# Mutating a minibinder against a bacterial nuclear transport factor 2 family protein

The target is a nuclear transport factor 2 family protein from bacteria.

Target sequence: MSTISTPAAAIQLYIDGVADGDAAALESAFHPDARMFGALGGQRVDIPIAEMIAMVSAQPANVDGTFKATVRSIEEHGDVASATVDEENFWGSVSFTDVFSLACFDGNWQIVGKIFTHTGGAPPGA

Starting minibinder: SMSPEEKEAEKKKLRAMIKSDEEGIEASIKEIEELLKNNDPNDPEVQKKVAKLKNAIFIYKVYIFFIEKNLAALD

Predicted complex (target, then binder):
């Protein structure tokens, strides 16, 4: 299925994609020009989404079977939306809150932006 | 709008963070080597400890990747 018919379906595809390290799922969920912004351990993050996809493809978020994601909210405004997702045990130890921006083109919902903050779980040596 | 002095101070901080993370990687590698030397490598508890250390090394590398991008952006 090449059509993602709701913002929730795009978000679930993201969640499943990072959990499993599934690059094809993530490439479907994100617009190719999407970017990720945020902070990790106090360091500014600003990358094209393809680099995030490469990272999670190298090591799935659910590497040790403990990853959990909770969709806190989805707010749809016609052909655009926002979503908030809480993630725990990303790569077994790190927690984030993600804020997503989504848009719908020709009935297909895609994530165009991911903004995140580091909410818990110290990296090793922190 | 950073002054040259502020940029140099930030670069020094970022380089120190990279070095600290590289030392964390080296320590984790040595810890894996000691675990495998001193224990049965097929023991599930040893395997869990080794996997956790390999995962920590990956996370250090992700941190270094972002620190290096921020260091380059100060040029």
């Amino acid at each position: 299925m090449s059509t993602i018919s709701t913002p929730a379906a795009a978000i679930q595809l993201y969640i499943d994609g990072v959990a499993d390290g599934d690059a094809a799922a993530l490439e479907s969920a994100f617009h190719p020009d999407a970017r990720m912004f945020g902070a990790l351990g106090g360091q500014r993050v600003d990358i094209p989404i393809a680099e995030m996809i490469a990272m999670v493809s190298a090591q799935p978020a659910n590497v040790d079977g403990t990853f959990k994601a909770t969709v806190r909210s989805i707010e749809e405004h016609g052909d655009v939306a926002s979503a908030t997702v809480d993630e725990e045990n990303f790569w077994g130890s790190v927690s984030f809150t993600d804020v997503f921006s989504l848009a719908c083109f020709d009935g297909n919902w895609q994530i165009v932006g991911k903004i995140f903050t580091h909410t818990g779980g110290a990296p090793p040596g922190a | 709008s950073m002054s040259p002095e502020e940029k140099e101070a930030e670069k020094k901080k970022l380089r120190a963070m990279i070095k600290s993370d590289e030392e964390g990687i080296e320590a984790s590698i040595k810890e894996i080597e000691e675990l495998l030397k001193n224990n049965d490598p097929n023991d599930p508890e040893v395997q869990k400890k080794v996997a956790k250390l390999k995962n920590a090394i990956f996370i250090y590398k992700v941190y270094i990747f972002f620190i290096e991008k921020n260091l380059a952006a100060l040029d």

Everything said here about structures and binding comes from computational prediction, not measurement.

## Step 1: F58→E/Y63→L

F58→E/Y63→L is predicted to be unfavorable for binding. Both positions are on the binder's second helix. F58 lies against target A58, Q59 and W91, whereas glutamate keeps only Q59. Leucine at 63 retains target L40 and P123 but gives up G41, and binder N55 loses its hydrogen bond to target Q59. Putting a charge where a ring met tryptophan is a plausible cost, though either mutation could be responsible. The starting design stays.

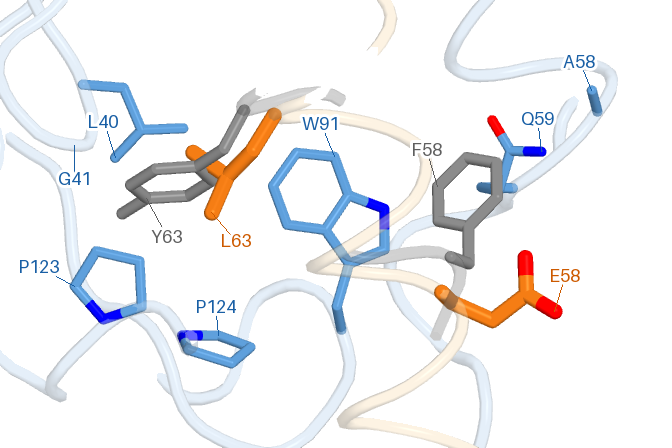
F58→E/Y63→L near target L40, Q59, W91 and P123, with old side chains gray, new ones orange and target residues blue. These views use one predicted model apiece and draw its polar contacts as dashes; only those that persist from model to model count as bonds in the text.

## Step 2: Y60→F/Y63→T

A quick look at Y60→F/Y63→T: it seems binding-neutral in the prediction. Without its hydroxyl, binder residue 60 cannot hydrogen-bond to the backbone of target P124 and has no lasting contact. Threonine at 63 reaches target P123 but no longer L40 or G41. The contacts don't explain why these losses are tolerated, and neither mutation is kept.

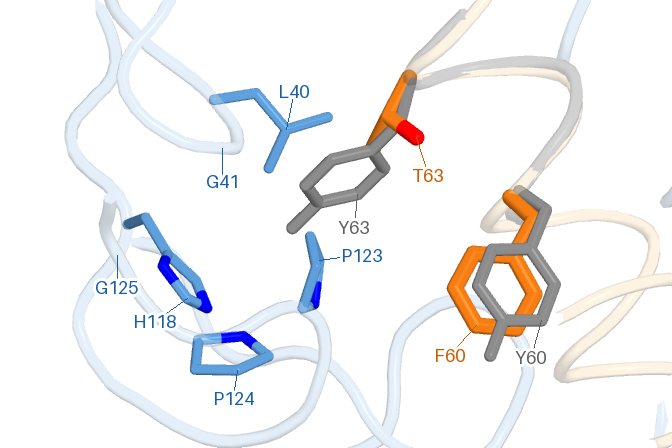
Y60→F/Y63→T beside target L40, G41, P123 and P124.

## Step 3: F58→H/I67→E

Carrying F58→H/I67→E, the design is predicted to bind more weakly than the starting one. Histidine holds on to target Q59 and W91 and adds a hydrogen bond to the M55 backbone, but loses A58. Further along the second helix, residue 67 meets target Q43 as either isoleucine or glutamate. Both mutations put polar groups at the interface, and shedding their water may cost more than the new bond repays. Both are dropped.

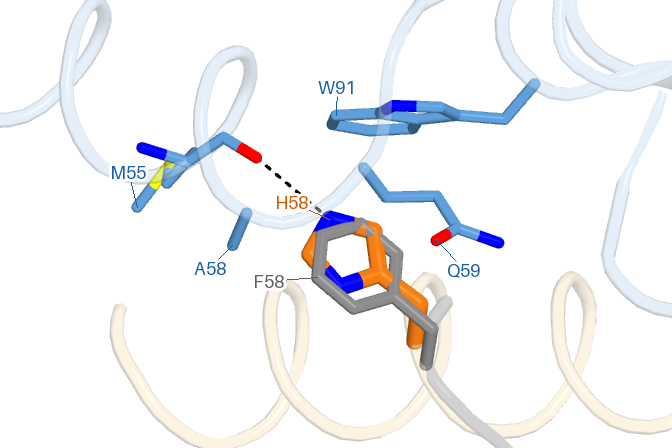
F58→H among target M55, A58, Q59 and W91.

## Step 4: Y63→F

With Y63→F in place, binding is expected to increase relative to the starting design. The ring keeps target L40, G41 and P123 and now also reaches H118. Only a hydroxyl has gone, so the likely explanation is that a plain ring settles better into this largely nonpolar patch. The gain comes even though binder V62 loses target M55 and binder K69 loses its salt bridge to target E51. This becomes the best design so far.

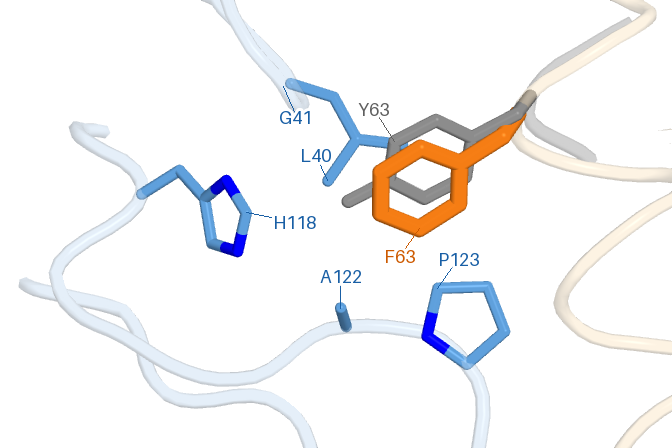
Y63→F with target L40, G41, H118 and P123.

## Step 5: D21→N/I67→F

Think of D21→N/I67→F as a predicted downgrade to binding here. On the binder's first helix, D21 has no stable contact, and asparagine only grazes target P123. Phenylalanine at 67 meets target Q43, just as isoleucine does. Binder E10 and L14 pick up target Q43, but binder F63 loses target G41 and H118. Perhaps the larger ring shifts the binder at F63's expense. The pair is set aside.

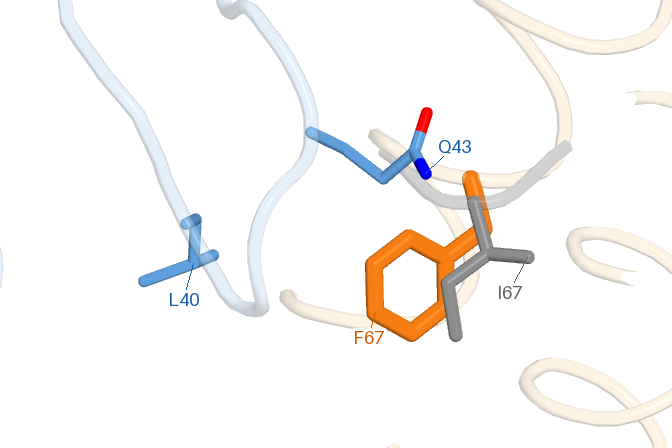
I67→F next to target L40 and Q43.

## Step 6: Y60→S/N70→Y

Y60→S/N70→Y is computed to be strongly unfavorable for binding. Binder Y60 rests on target P123, while the short serine only brushes P124. Near the end of the second helix, binder N70 hydrogen-bonds to the backbone of target R44; tyrosine lies against Q43 and R44 without that bond. Losing either the ring on proline or the well-placed amide could explain the drop, and new contacts elsewhere don't compensate. Neither mutation carries forward.

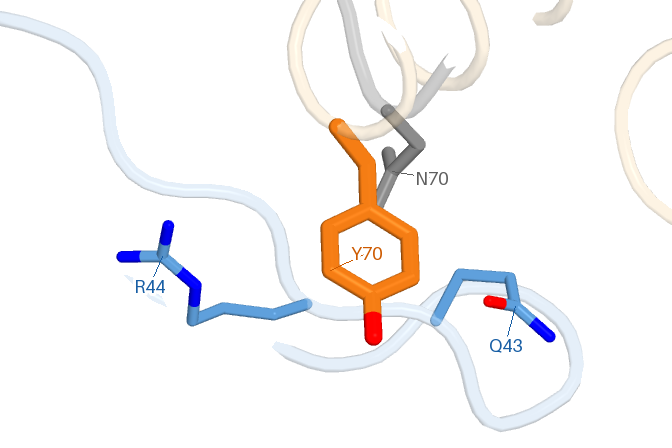
N70→Y alongside target Q43 and R44.

## Step 7: N55→G/I59→A

On a quick pass, N55→G/I59→A seems to help predicted binding. Glycine gives up binder N55's hydrogen bonds to target Q59 and the W91 backbone. Alanine keeps target W91 but loses P123. Meanwhile binder K52 comes up against target D64 and G92 and hydrogen-bonds to the G92 backbone. Smaller side chains may let the second helix settle closer to those loops, although the two effects can't be separated. Both join F63 in the best design so far.

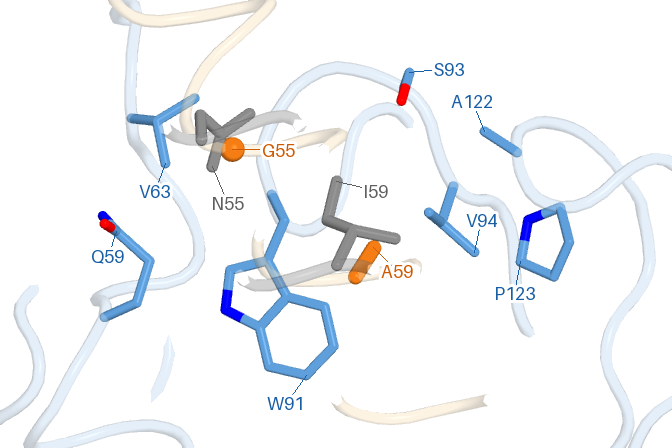
N55→G/I59→A facing target Q59, V63, W91 and P123.

## Step 8: A59→I/F63→Y

Carrying A59→I/F63→Y, the binder is predicted to bind about as well as the best design so far. Both mutations restore starting residues. Isoleucine adds target V94 and P123 to its W91 contact, while tyrosine loses target H118. Since tyrosine was the poorer choice in step 4, the extra packing may be offsetting it, so alanine at 59 need not be the source of step 7's gain. The binder keeps A59 and F63.

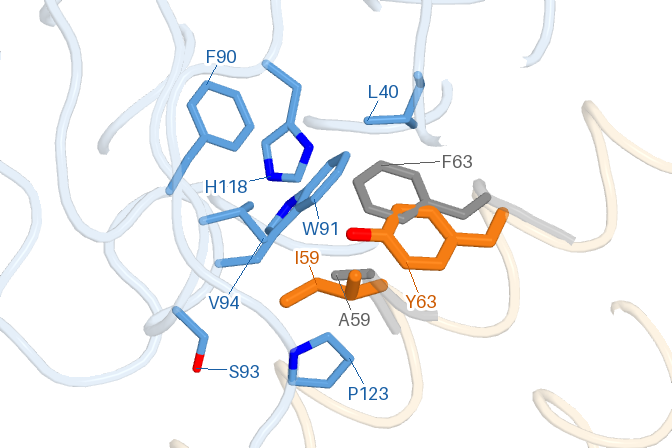
A59→I/F63→Y near target L40, W91, V94, H118 and P123.

## Step 9: D21→N/I67→F

Once D21→N/I67→F is added to the design containing G55 and A59, binding is expected to increase. Binder N21 only skims target P123 and P124, but F67 now reaches target L40 as well as Q43. Binder E10 gains a hydrogen bond to target Q43, and this time binder F63 keeps target H118.

The same pair did worse in step 5. Presumably the changes at 55 and 59 seat the helix so that the new ring can find a hydrophobic partner. Both mutations are carried forward.

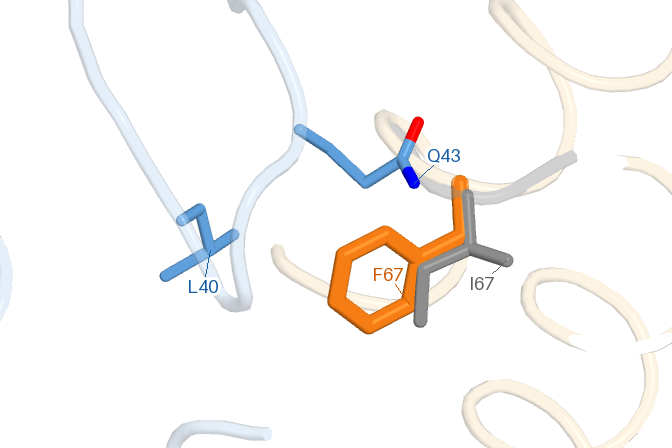
I67→F next to target L40 and Q43.

## Step 10: A56→L

Think of A56→L as neutral for modelled binding. On the binder's second helix, A56 makes only glancing contact with target W91 and S93. Leucine reaches target A122 instead, while binder F63 loses its contact with target F96. That looks like an even trade, and alanine stays.

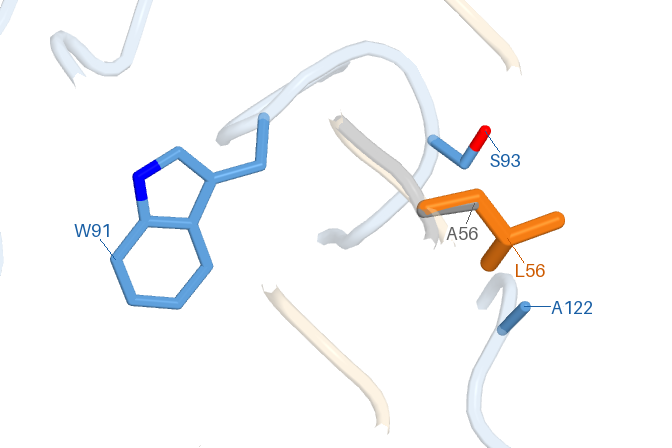
A56→L with target W91, S93 and A122.

## Step 11: A59→F/N70→W

A59→F/N70→W is predicted to be highly unfavorable for binding. The variant cannot be placed reliably on the target, so there are no new contacts to read. In the best design so far, binder A59 sits against target W91 and P123, and binder N70 hydrogen-bonds to target Q43 and the R44 backbone. A rigid ring may not fit at 59 even though isoleucine does, and tryptophan is unlikely to reproduce the amide's bonds. Both are discarded.

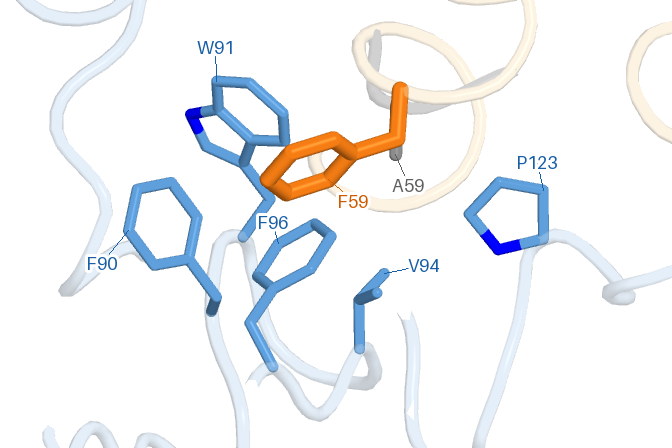
A59→F laid onto the earlier design's pose, near target W91, V94, F96 and P123.

## Step 12: A51→I/F58→V

The quick read on A51→I/F58→V is that it seems to hurt computed binding. Isoleucine at 51, on the second helix, turns a faint touch of target V63 and D64 into real packing. Valine at 58 keeps target Q59 and W91 but falls short of M55 and A58. Like steps 1 and 3, this suggests that the broad nonpolar ring of binder F58 matters, though no variant changes it alone. The best design so far stands.

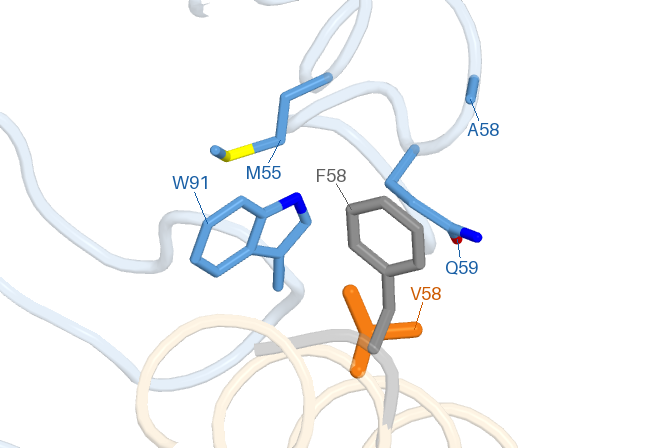
F58→V among target M55, A58, Q59 and W91.

## Step 13: G55→P/F63→Y

With G55→P/F63→Y, the design is predicted to be a much weaker binder than the best so far. Proline gains packing against target Q59 and V63, but binder K52 loses its hold on target G92. Tyrosine at 63 gives up target F96 and H118. Proline lacks the backbone NH that a helix relies on, so distortion may be compounding the cost of the hydroxyl. Neither mutation is kept.

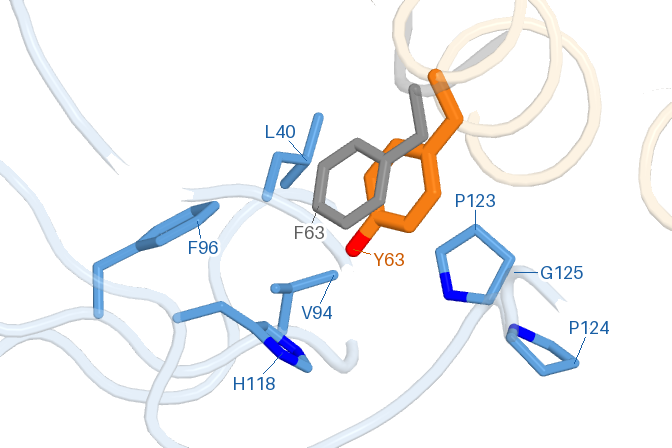
F63→Y beside target L40, F96, H118 and P123.

## Step 14: M17→Y/V62→Y

For the M17→Y/V62→Y variant, binding is expected to decrease relative to the best design so far. On the first helix, residue 17 keeps target Q43 and trades G41 for A126. On the second, tyrosine at 62 meets the same target M55 and W91 as valine, while binder F58 loses target A58. Crowding one helical turn from F58 is possible, but the contacts don't settle it. The binder retains M17 and V62.

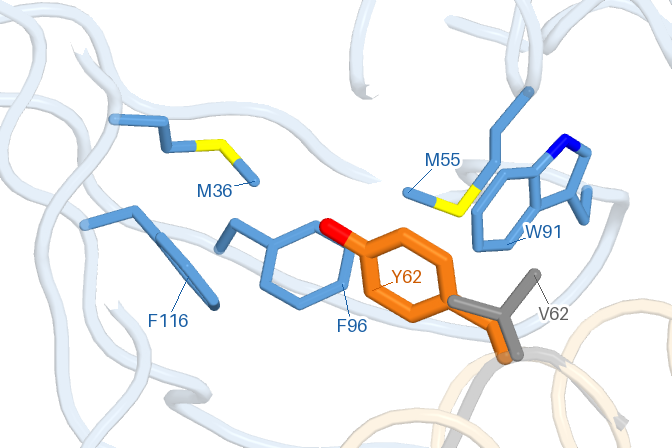
V62→Y with target M36, M55, W91 and F96.

## Step 15: E10→H

Treat E10→H as a neutral mutation for predicted binding. Either side chain at this first-helix position hydrogen-bonds to target Q43, which suggests that the negative charge is dispensable. Binder N70 loses its own bond to Q43 with no evident net cost. E10 stays.

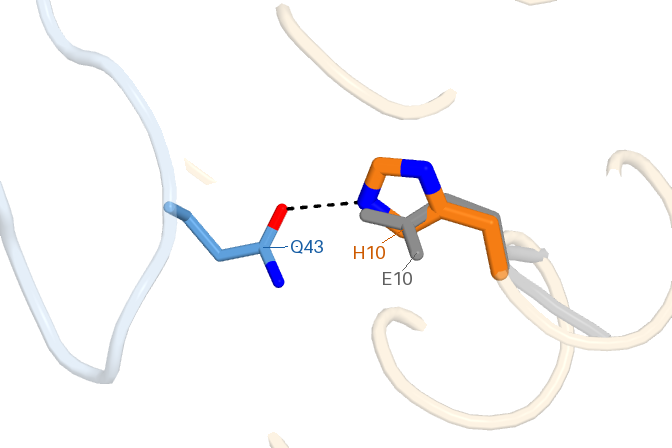
E10→H next to target Q43.

## Step 16: K52→R/A56→H

K52→R/A56→H is modelled as neutral for binding. Arginine preserves lysine's salt bridge to target D64 and its bond to the G92 backbone, and adds hydrogen bonds to target T66 and N89. Histidine at 56 replaces alanine's light touch with packing on target G92 and S93 and bonds to that loop's backbone. Binder F63, however, loses target F96. The new polar bonds may do little more than replace bonds to water. The pair is not adopted.

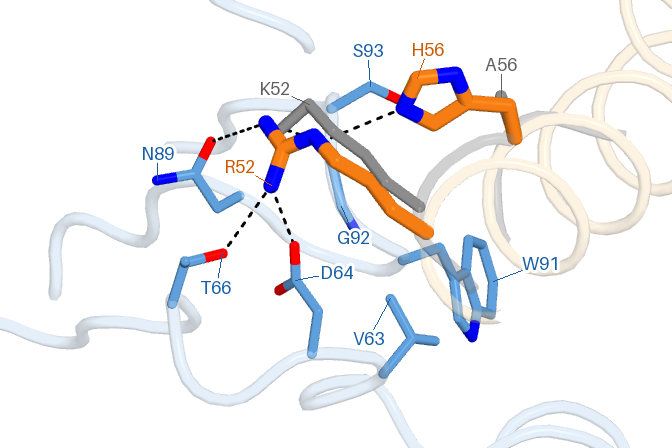
K52→R/A56→H facing target D64, T66, N89, G92 and S93.

## Step 17: A56→W

A quick pass on A56→W: it seems to hurt binding in the model. Tryptophan reaches well beyond alanine, lying against target G92, S93 and P124 and hydrogen-bonding to the G92 backbone. Binder K52 loses its own bond there, and binder F63 loses target F96. Leucine and histidine variants also lost F96 without a net penalty, so displacing K52's bond is the likelier problem. Alanine is retained.

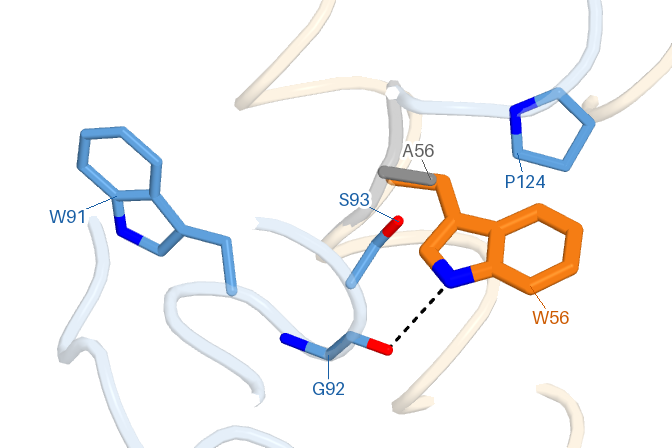
A56→W near target W91, G92, S93 and P124.

## The design with D21→N/N55→G/I59→A/Y63→F/I67→F

The overall best design comes from step 9 and includes the mutations of steps 4 and 7. It is predicted to bind far better than the start, with a confidently modelled interface.

Final sequence: SMSPEEKEAEKKKLRAMIKSNEEGIEASIKEIEELLKNNDPNDPEVQKKVAKLKGAIFAYKVFIFFFEKNLAALD

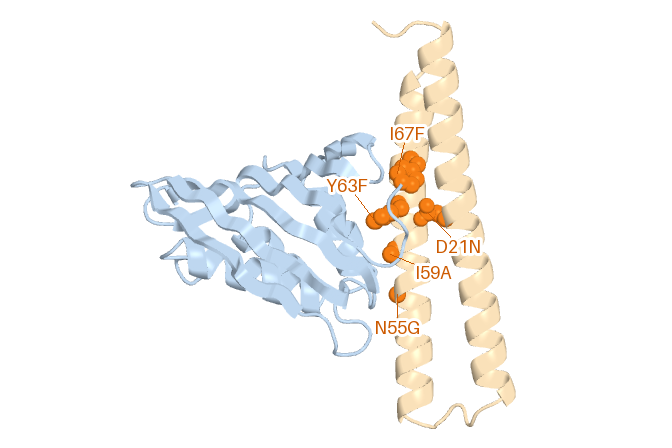
The whole final complex, with the target pale blue, the binder pale orange and side chains that differ from the start as orange spheres.

## What this target wants from a binder

The predictions favor a nonpolar face on the binder's second helix. Binder F58, V62 and F65 gather around target M55, with the first two also on W91, and binder F66 spans target L40, V45, I47 and M55. Phenylalanine over tyrosine at 63, facing target L40, F96, H118 and P123, is the only gain traced to a single mutation. Glycine at 55 with alanine at 59 is favored, and N21 with F67 helps only once that pair is present.

Polar residues hold the ends of that face: lysine or arginine at binder 52 for target D64 and G92, and asparagine at binder 70 for target Q43 and the R44 backbone. From the first helix, binder E10, L14 and M17 also meet target Q43.

The predictions disfavor tryptophan at binder 56. On the less direct evidence of paired mutations, they also argue against replacing F58, against proline at 55, and against large aromatics at 59, 62 or 70. Added contacts tend not to pay when they displace existing ones.